The target is RelE, the toxin of a bacterial addiction module. Its site is a patch of strands and adjoining loops that mixes aromatic and charged side chains.

Target sequence: MYMAWRIEYSAEAFATLRRIPANLARTIRGKVERLAADPYAPNNNVRALKGRSGYRLRVGNWRVLYELRGDALLVHVMAVAPRGGAYD

The starting binder is an antibody Fv: VH: QVQLVQSGAEVKKPGSSVKVSCKASGGNFRNKLVHWVRQAPGQGLEYLGYIDTYFGQANYNEKFKGRVTITADKSTSTAYMELSSLRSEDTAVYYCARYVYTPSGTFILYWGQGTMVTVSS VL: DVVMTQSPLSLPVTLGQPASISCRSSQSLVSSYGTNYLYWFQQRPGQSPRRLIYKASNRDSGVPDRFSGSGSGTDFTLKISRVEAEDVGVYYCMQNIQTLWTFGQGTKLEIK

Structure prediction before any mutation:
């Protein structure tokens, strides 16, 4: 019924996913794919960022920072970062 | 059928505020963003900002920060744009716009009919 | 902010002749996936704007094939292969590489 949203990773986010352990990267990508099925589905791990545009998805001790782009149902992943950074 | 219906024309005095509504119906609004654009007579399009109607997050063109407030009411599928401290330069047609998902899997950008706001002494 | 600059701002064209409108951005509009977030709008006299071209080169549904978009990065062009009377209006480019939109100044197309 509903098509999944497209996903694009920034160069920074992509580089992080390549540097972290493969199983963690797979887990994060999987959670982003699940998010993209419907970014507006109820999800306790999603919050709008304060003081800036965008949202964060919590994955364990990691945060996926993303934007929603309106012209094509796009999830644009801006960064993947550990908890406690500037993105908390 | 898809409709974005805006509130009617308004005549305002300098220094007052105006609040324009945009009610959405009849479409697949999987994208929850509502955009606001204005156009002064004989002039080009000027972007004001948007709201994510699900999360309530609004973001504004820096030119209008401090004077524009964009809000939404999910229960009525209505977005609002309020512009305060009006001056004659704010005389314009104000539009809302939203993407609508089509059965073919594409997105069409729909526009409201526009709301004329006239600011005069 | 991304600044969008159109040329020409006024474009008188003989009916049946081609027209070309240029749009330049102060920053690249291409994503890391190669997508150009550049859009073209048409506004006929007395009407709301209408999107013609999305992602630099894709025609929206119902847009005649005499309209085409091209370009990448910072330089983009809208072409009309044979101008018709119904094409009178103002044409805008717009960027959405950022979440806030920015429009070009507009190009007024007139039949001379």
């Amino acid at each position: 019924m509903y098509m999944a949203w497209r996903i694009e990773y920034s160069a920074e986010a992509f580089a992080t996913l390549r540097r972290i352990p493969a199983n963690l990267a797979r887990t994060i990508r999987g959670k982003v794919e699940r998010l993209a099925a419907d970014p507006y589905a109820p999800n306790n791990n999603v919050r709008a960022l304060k003081g800036r545009s965008g949202y964060r998805l919590r994955v364990g001790n990691w945060r996926v920072l993303y934007e929603l782009r309106g012209d094509a149902l796009l999830v644009h992943v801006m960064a993947v970062a550990p908890r406690g950074g500037a993105y908390d | 059928q898809v409709q974005l219906v805006q509130s009617g024309a308004e005549v305002k005095k300098p220094g007052s505020s105006v609040k324009v509504s945009c009610k959405a119906s009849g479409g697949n609004f999987r994208n929850k963003l509502v955009h606001w654009v204005r156009q002064a007579p004989g002039q080009g399009l000027e972007y004001l900002g948007y709201i994510d109607t699900y999360f309530g997050q609004a973001n504004y063109n820096e030119k209008f920060k401090g004077r524009v407030t964009i809000t939404a009411d999910k229960s009525t599928s209505t977005a609002y744009m309020e512009l305060s401290s009006l001056r004659s330069e704010d005389t314009a047609v104000y539009y809302c716009a939203r993407y609508v998902y089509t059965p073919s899997g594409t997105f069409i950008l729909y526009w409201g009919q526009g709301t004329m706001v006239t600011v005069s002494s | 902010d991304v600044v969008m600059t159109q040329s020409p701002l006024s474009l008188p064209v003989t009916l049946g002749q081609p027209a070309s409108i240029s749009c330049r951005s102060s920053q690249s509009l291409v994503s890391s996936y190669g997508t150009n977030y550049l859009y073209w709008f048409q506004q006929r006299p007395g009407q709301s704007p209408r999107r013609l071209i999305y992602k630099a080169s894709n025609r929206d549904s119902g847009v005649p094939d005499r309209f085409s978009g091209s370009g990448s990065g910072t330089d983009f062009t809208l072409k009309i292969s044979r101008v018709e009377a119904e094409d009178v209006g103002v044409y805008y480019c717009m960027q959405n590489i950022q979440t806030l939109w920015t429009f070009g100044q507009g190009t007024k197309l007139e039949i001379k």

Binder residues are marked HC (heavy chain) or LC (light chain) and numbered sequentially along each chain; unmarked residues belong to RelE. Initially, CDR-H2 faces Tyr40 and Tyr55, CDR-H3 and CDR-L3 meet the stretch from Arg69 to Leu73, and CDR-L1 reaches Glu8 and Tyr9. All structures, and all verdicts on whether an edit strengthens, weakens or maintains binding, come from computation rather than experiment. Each mutant is built on and compared with the best design so far, called the template.

## Mutant 1

With HC D52Y + LC Y37E, the modelled interface holds about level, and the template stays. HC Asp52 originally hydrogen-bonds to Tyr40 and Tyr55, and LC Tyr37 to Glu8. The mutant docks differently, with HC Tyr52 against Leu24 and Thr27 and LC Glu37 grazing Ala22, so the tie does not show that the original site tolerates either edit.

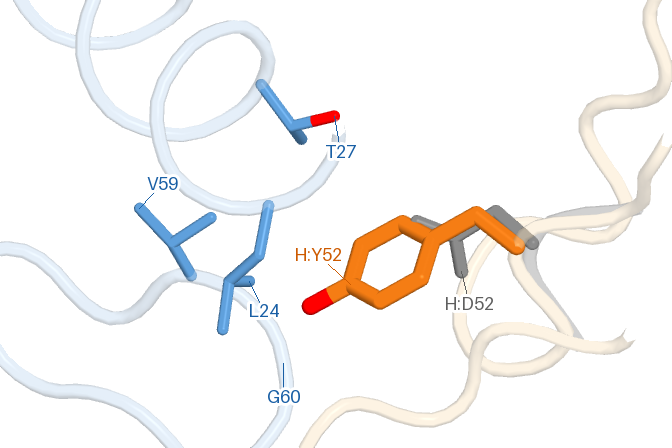
HC D52Y near Leu24 and Thr27, with the old binder overlaid on the new pose, the old side chain gray, the new one orange and target residues blue. The close-ups each come from a single predicted structure, whose polar contacts are dashed; the text counts only contacts that most of the models share.

## Mutant 2

LC N96Y improves the modelled interface greatly. This CDR-L3 position keeps its backbone hydrogen bond to Arg69, while the tyrosine adds packing against Arg69 and Asp71 and a hydrogen bond to the Gly70 backbone. The ring probably fills space that asparagine leaves open. Elsewhere, LC Tyr33 reaches Phe14 and LC Thr99 engages Ser53. This mutant becomes the template.

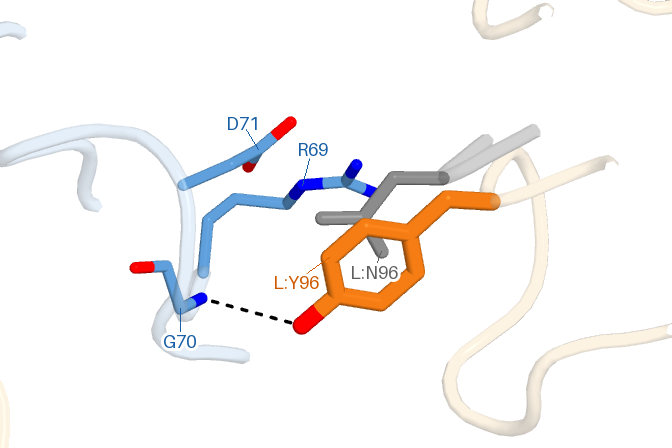
LC N96Y beside Arg69, Gly70 and Asp71.

## Mutant 3

Under HC Y54R, the modelled interface deteriorates sharply. Both residues lie against Tyr40, but arginine hydrogen-bonds to the backbone of Pro39 instead of Tyr40. HC Arg30 also trades Met3 and Leu73 for a salt bridge with Asp38, suggesting that this CDR-H2 edit displaces neighbouring CDR-H1.

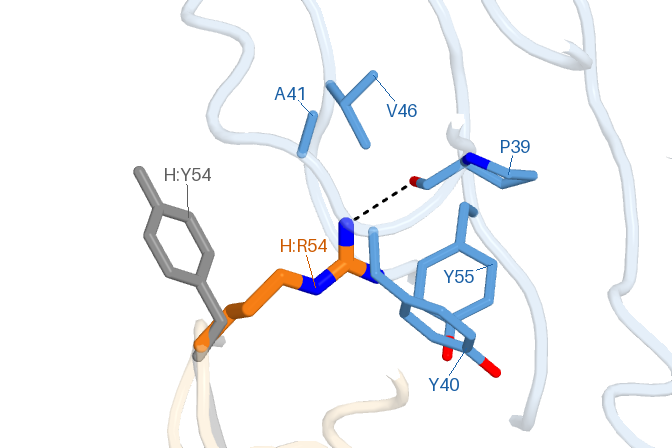
HC Y54R near Pro39 and Tyr40, with the old binder overlaid on the new pose.

## Mutant 4

The modelled interface deteriorates with HC N59D. Aspartate at this CDR-H2 position still rests on Ser53 but loses the hydrogen bond to its backbone. The two side chains are similar in shape, so the likely cause is that asparagine can donate a hydrogen bond and charged aspartate cannot.

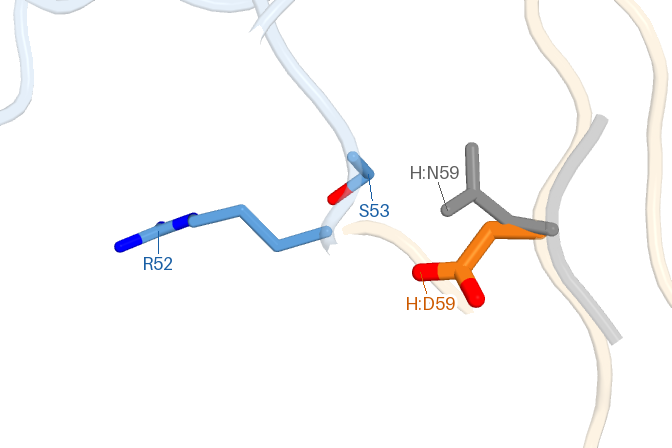
HC N59D beside Arg52 and Ser53.

## Mutant 5

HC N28W + HC F55W makes the modelled interface deteriorate. HC Asn28 brushes Tyr2, whereas its replacement finds no stable partner. HC Trp55 covers Tyr40, Val46 and Tyr55 just as phenylalanine does, while HC Gln57 loses Ala48 and LC Thr99 loses Ser53. The added bulk seems to buy nothing, although either edit could be responsible.

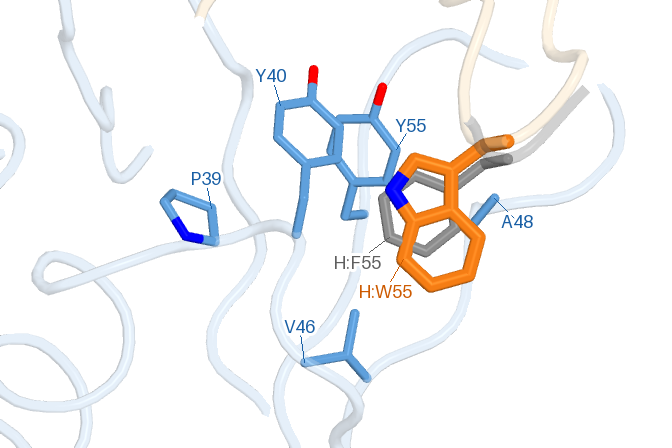
HC F55W among Tyr40, Val46 and Tyr55.

## Mutant 6

With HC R30K + HC L33G in CDR-H1, the modelled interface deteriorates severely. In the template, HC Arg30 lies against Tyr2 and Leu73 and hydrogen-bonds to the Met3 backbone, while HC Leu33 only skims the target. Lysine offers fewer hydrogen-bonding options and glycine may loosen the loop, but the mutant cannot be placed reliably, so its contacts are unknown.

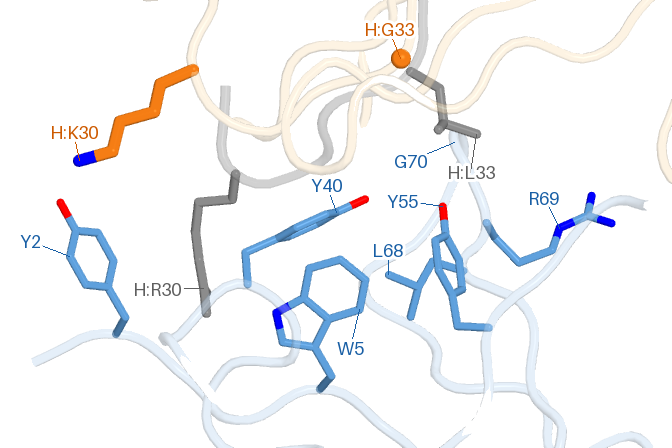
HC R30K + HC L33G overlaid on the earlier design's pose, near Tyr2, Tyr40 and Gly70.

## Mutant 7

LC Y33D + LC Y96N brings a large deterioration of the modelled interface. LC Tyr33 covers Glu8, Tyr9 and Phe14; aspartate instead forms a salt bridge with Arg6 but sits near the like charge of Glu8. The restored LC Asn96 hardly reaches Arg69, Gly70 or Asp71. Lost ring packing and charge repulsion may both contribute.

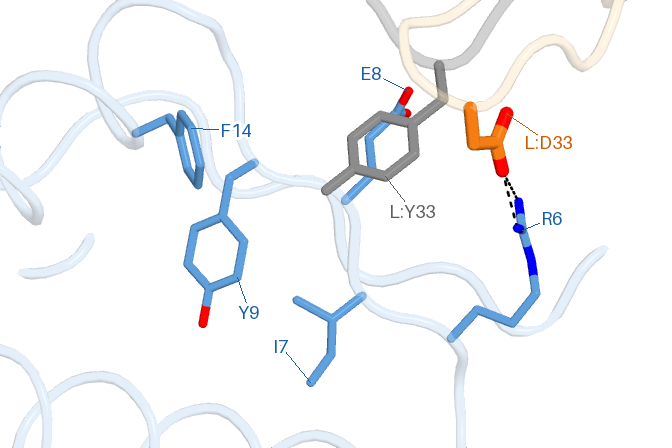
LC Y33D near Arg6, Glu8, Tyr9 and Phe14.

## Mutant 8

After LC Y37F, the modelled interface deteriorates greatly. This CDR-L1 ring rests on Arg69 in the template and on Leu74 in the mutant, and HC Arg30, HC Asn59 and HC Phe107 all lose contacts. Only a hydroxyl is removed, so it presumably matters, though the template shows no hydrogen bond from it to RelE that would explain the loss.

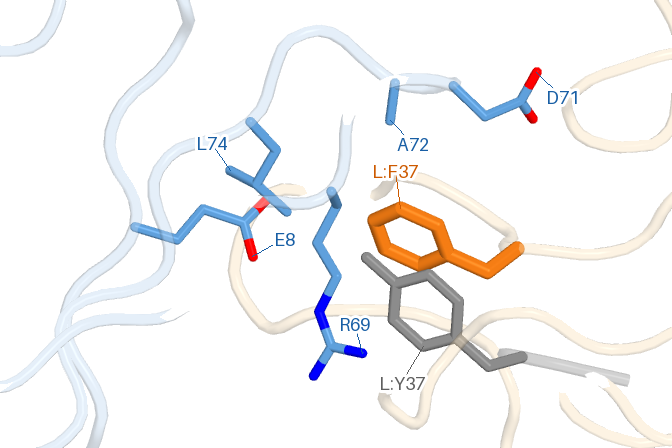
LC Y37F near Glu8, Arg69 and Leu74.

## Mutant 9

The modelled interface deteriorates steeply with HC K32R + HC F107L. HC Arg32 keeps lysine's packing against Tyr40 and adds a hydrogen bond to its backbone. In CDR-H3, HC Leu107 retains Leu73 but exchanges Asp71 and Ala72 for Gly70. As in mutant 3, HC Arg30 leaves Met3 and Leu73 for Asp38, apparently a poor trade.

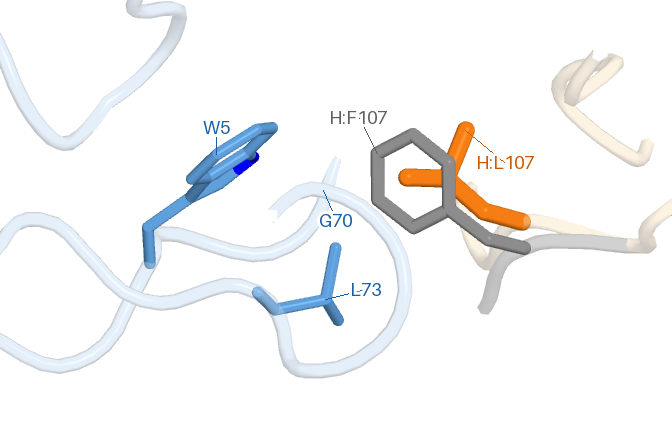
HC F107L near Trp5, Gly70 and Leu73, with the old binder overlaid on the new pose.

## Mutant 10

HC Y99R + LC Y37K causes the modelled interface to deteriorate drastically. In the template, HC Tyr99 of CDR-H3 covers Gly70 and Asp71, and LC Tyr37 meets Arg69. Flexible cations may substitute poorly for these rings despite the nearby aspartate, but no dependable docking emerges to confirm this.

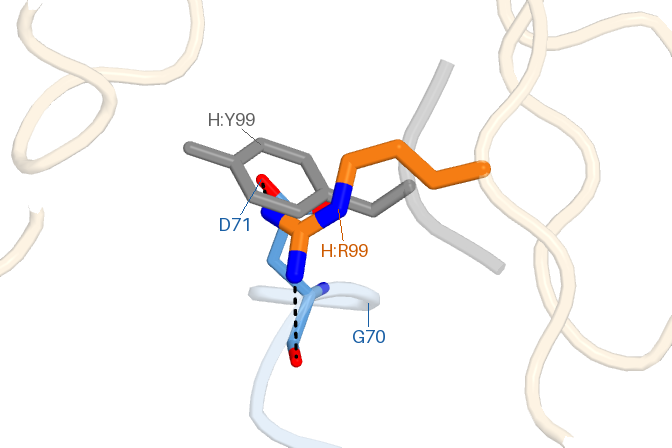
HC Y99R with Gly70 and Asp71.

## Mutant 11

With HC N31S + HC F107V, the modelled interface improves. HC Ser31 gives up asparagine's hydrogen bond to the Gly70 backbone, and HC Val107 keeps Asp71 while releasing Ala72 and Leu73. The gains lie elsewhere: HC Phe55 reaches Ala48, and LC Ser31 and LC Tyr37 engage Glu8. Smaller side chains may let the Fv settle more favorably. Both edits pass into the template.

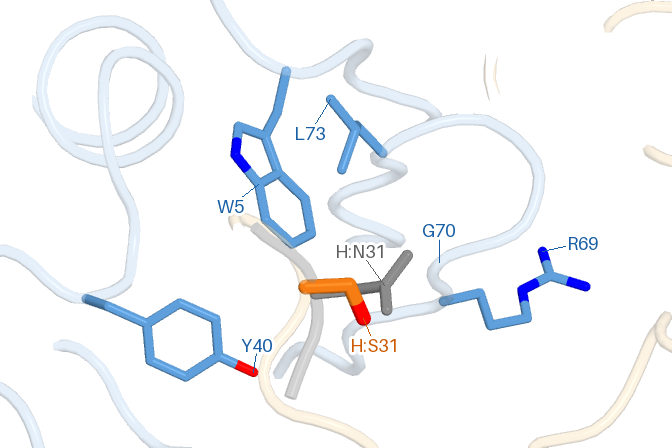
HC N31S near Trp5, Gly70 and Leu73.

## Mutant 12

HC T53I + HC Y101A improves the modelled interface. Neither HC Thr53 nor its replacement in CDR-H2 makes lasting contact with RelE, and in CDR-H3 alanine merely brushes Leu73, where tyrosine packs. HC Arg30 gains a hydrogen bond to the Ala37 backbone, but the contacts otherwise leave the result unexplained. The pair is carried forward in the template.

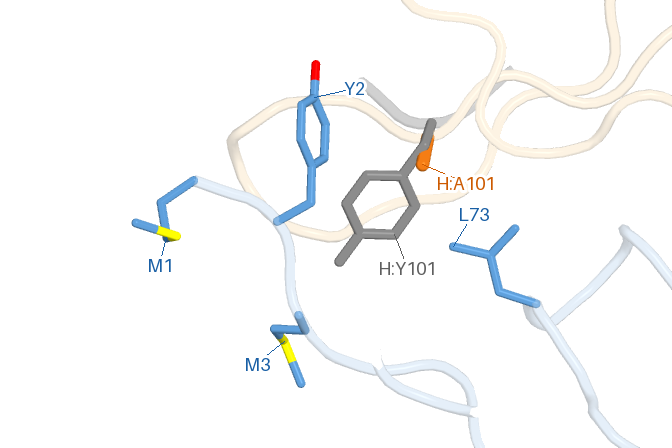
HC Y101A near Tyr2, Met3 and Leu73.

## Mutant 13

Under HC N59D + LC Y33L, the modelled interface deteriorates sharply. HC Asp59 again loses the hydrogen bond to Ser53. LC Leu33 keeps Glu8 but gives up Phe14 and Tyr9, including the backbone hydrogen bond, probably because it lacks tyrosine's reach and hydroxyl. LC Ser31 and LC Tyr37 also let go of Glu8.

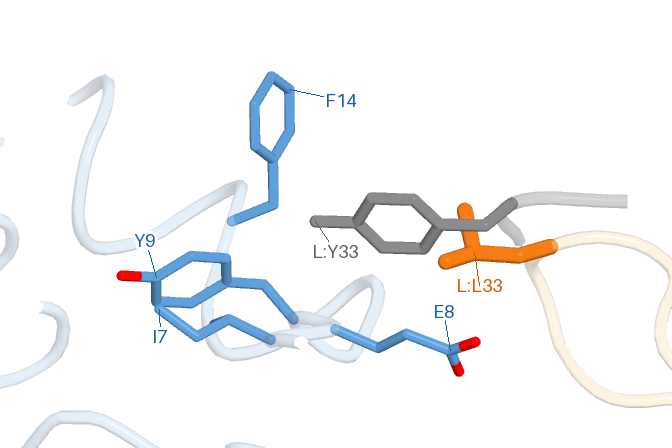
LC Y33L near Glu8, Tyr9 and Phe14.

## Mutant 14

HC D52E + LC Y96L leads to a large deterioration of the modelled interface. HC Glu52 still touches Tyr40 and Tyr55 but hydrogen-bonds to neither, suggesting that its extra methylene misplaces the carboxylate. LC Leu96 keeps the backbone bond to Arg69 and contact with Asp71, but loses the Arg69 packing and the Gly70 bond. The two effects cannot be separated.

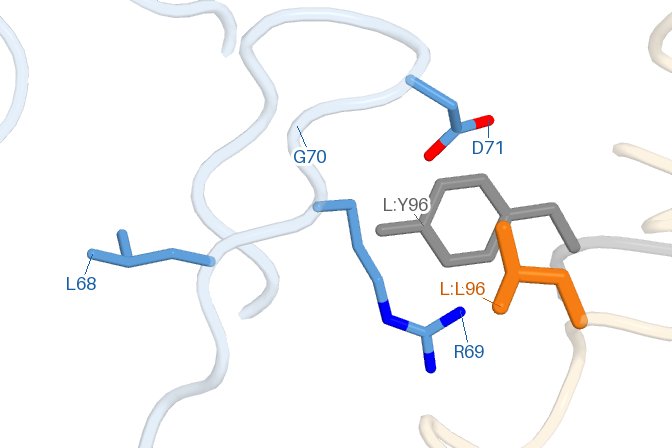
LC Y96L beside Arg69, Gly70 and Asp71.

## Mutant 15

With HC V107Y + LC Y39N, the modelled interface deteriorates greatly. HC Tyr107 regains Ala72 and Leu73, but in CDR-L1 the shorter LC Asn39 loses tyrosine's packing and hydrogen bond with Asp71. LC Tyr37 also parts from Arg6 and Glu8. The weakened hold on Asp71, renewed bulk in CDR-H3, or both may be responsible.

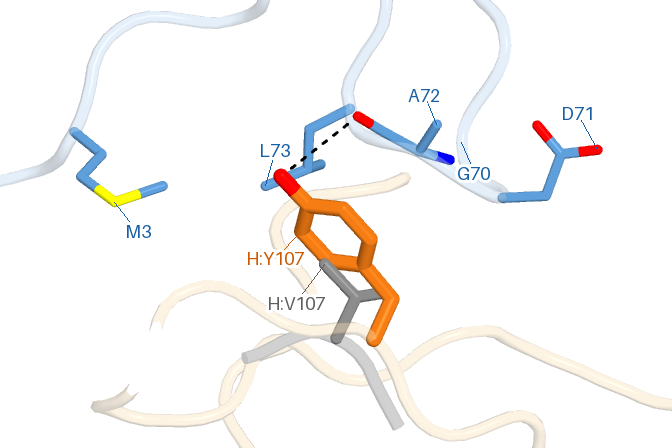
HC V107Y beside Asp71, Ala72 and Leu73.

## What RelE wants from a binder

The best design is mutant 12, whose modelled interface is confidently predicted and greatly improved over the start. It carries HC N31S + HC T53I + HC Y101A + HC F107V + LC N96Y.

Its sequence is: VH: QVQLVQSGAEVKKPGSSVKVSCKASGGNFRSKLVHWVRQAPGQGLEYLGYIDIYFGQANYNEKFKGRVTITADKSTSTAYMELSSLRSEDTAVYYCARYVATPSGTVILYWGQGTMVTVSS VL: DVVMTQSPLSLPVTLGQPASISCRSSQSLVSSYGTNYLYWFQQRPGQSPRRLIYKASNRDSGVPDRFSGSGSGTDFTLKISRVEAEDVGVYYCMQYIQTLWTFGQGTKLEIK

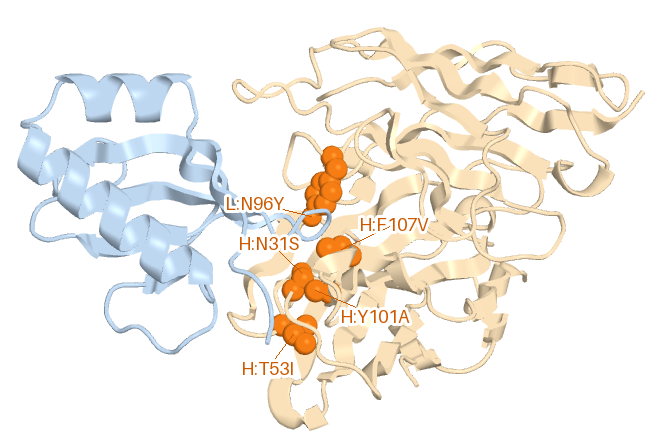
The final complex, with RelE pale blue, the binder pale orange and side chains that differ from the start as orange spheres.

The predictions favor tyrosines around Arg69, Gly70 and Asp71, where a ring can pack and a hydroxyl can hydrogen-bond. LC Tyr96 has the clearest support, while LC Tyr39 and HC Tyr99 are tested only in pairs. Along the strand from Arg6 to Tyr9, LC Tyr33 and LC Tyr37 offer the same chemistry.

At Tyr40 and Tyr55, the models prefer the short carboxylate of HC Asp52 beside the rings of HC Tyr54 and HC Phe55. The loop around Ser53 suits the neutral amides HC Gln57 and HC Asn59, and the long HC Arg30 links Tyr2, Met3, Ala37 and Leu73. Smaller residues are favored at HC positions 31, 101 and 107, at least in the combinations tried.

The predictions argue against replacing the tyrosines that carry this interface with charged or aliphatic residues, removing the hydroxyl of LC Tyr37, placing an acid beside Ser53, or putting tryptophans at HC positions 28 and 55 together. A new salt bridge is no assurance of stronger predicted binding when it costs existing packing and backbone hydrogen bonds.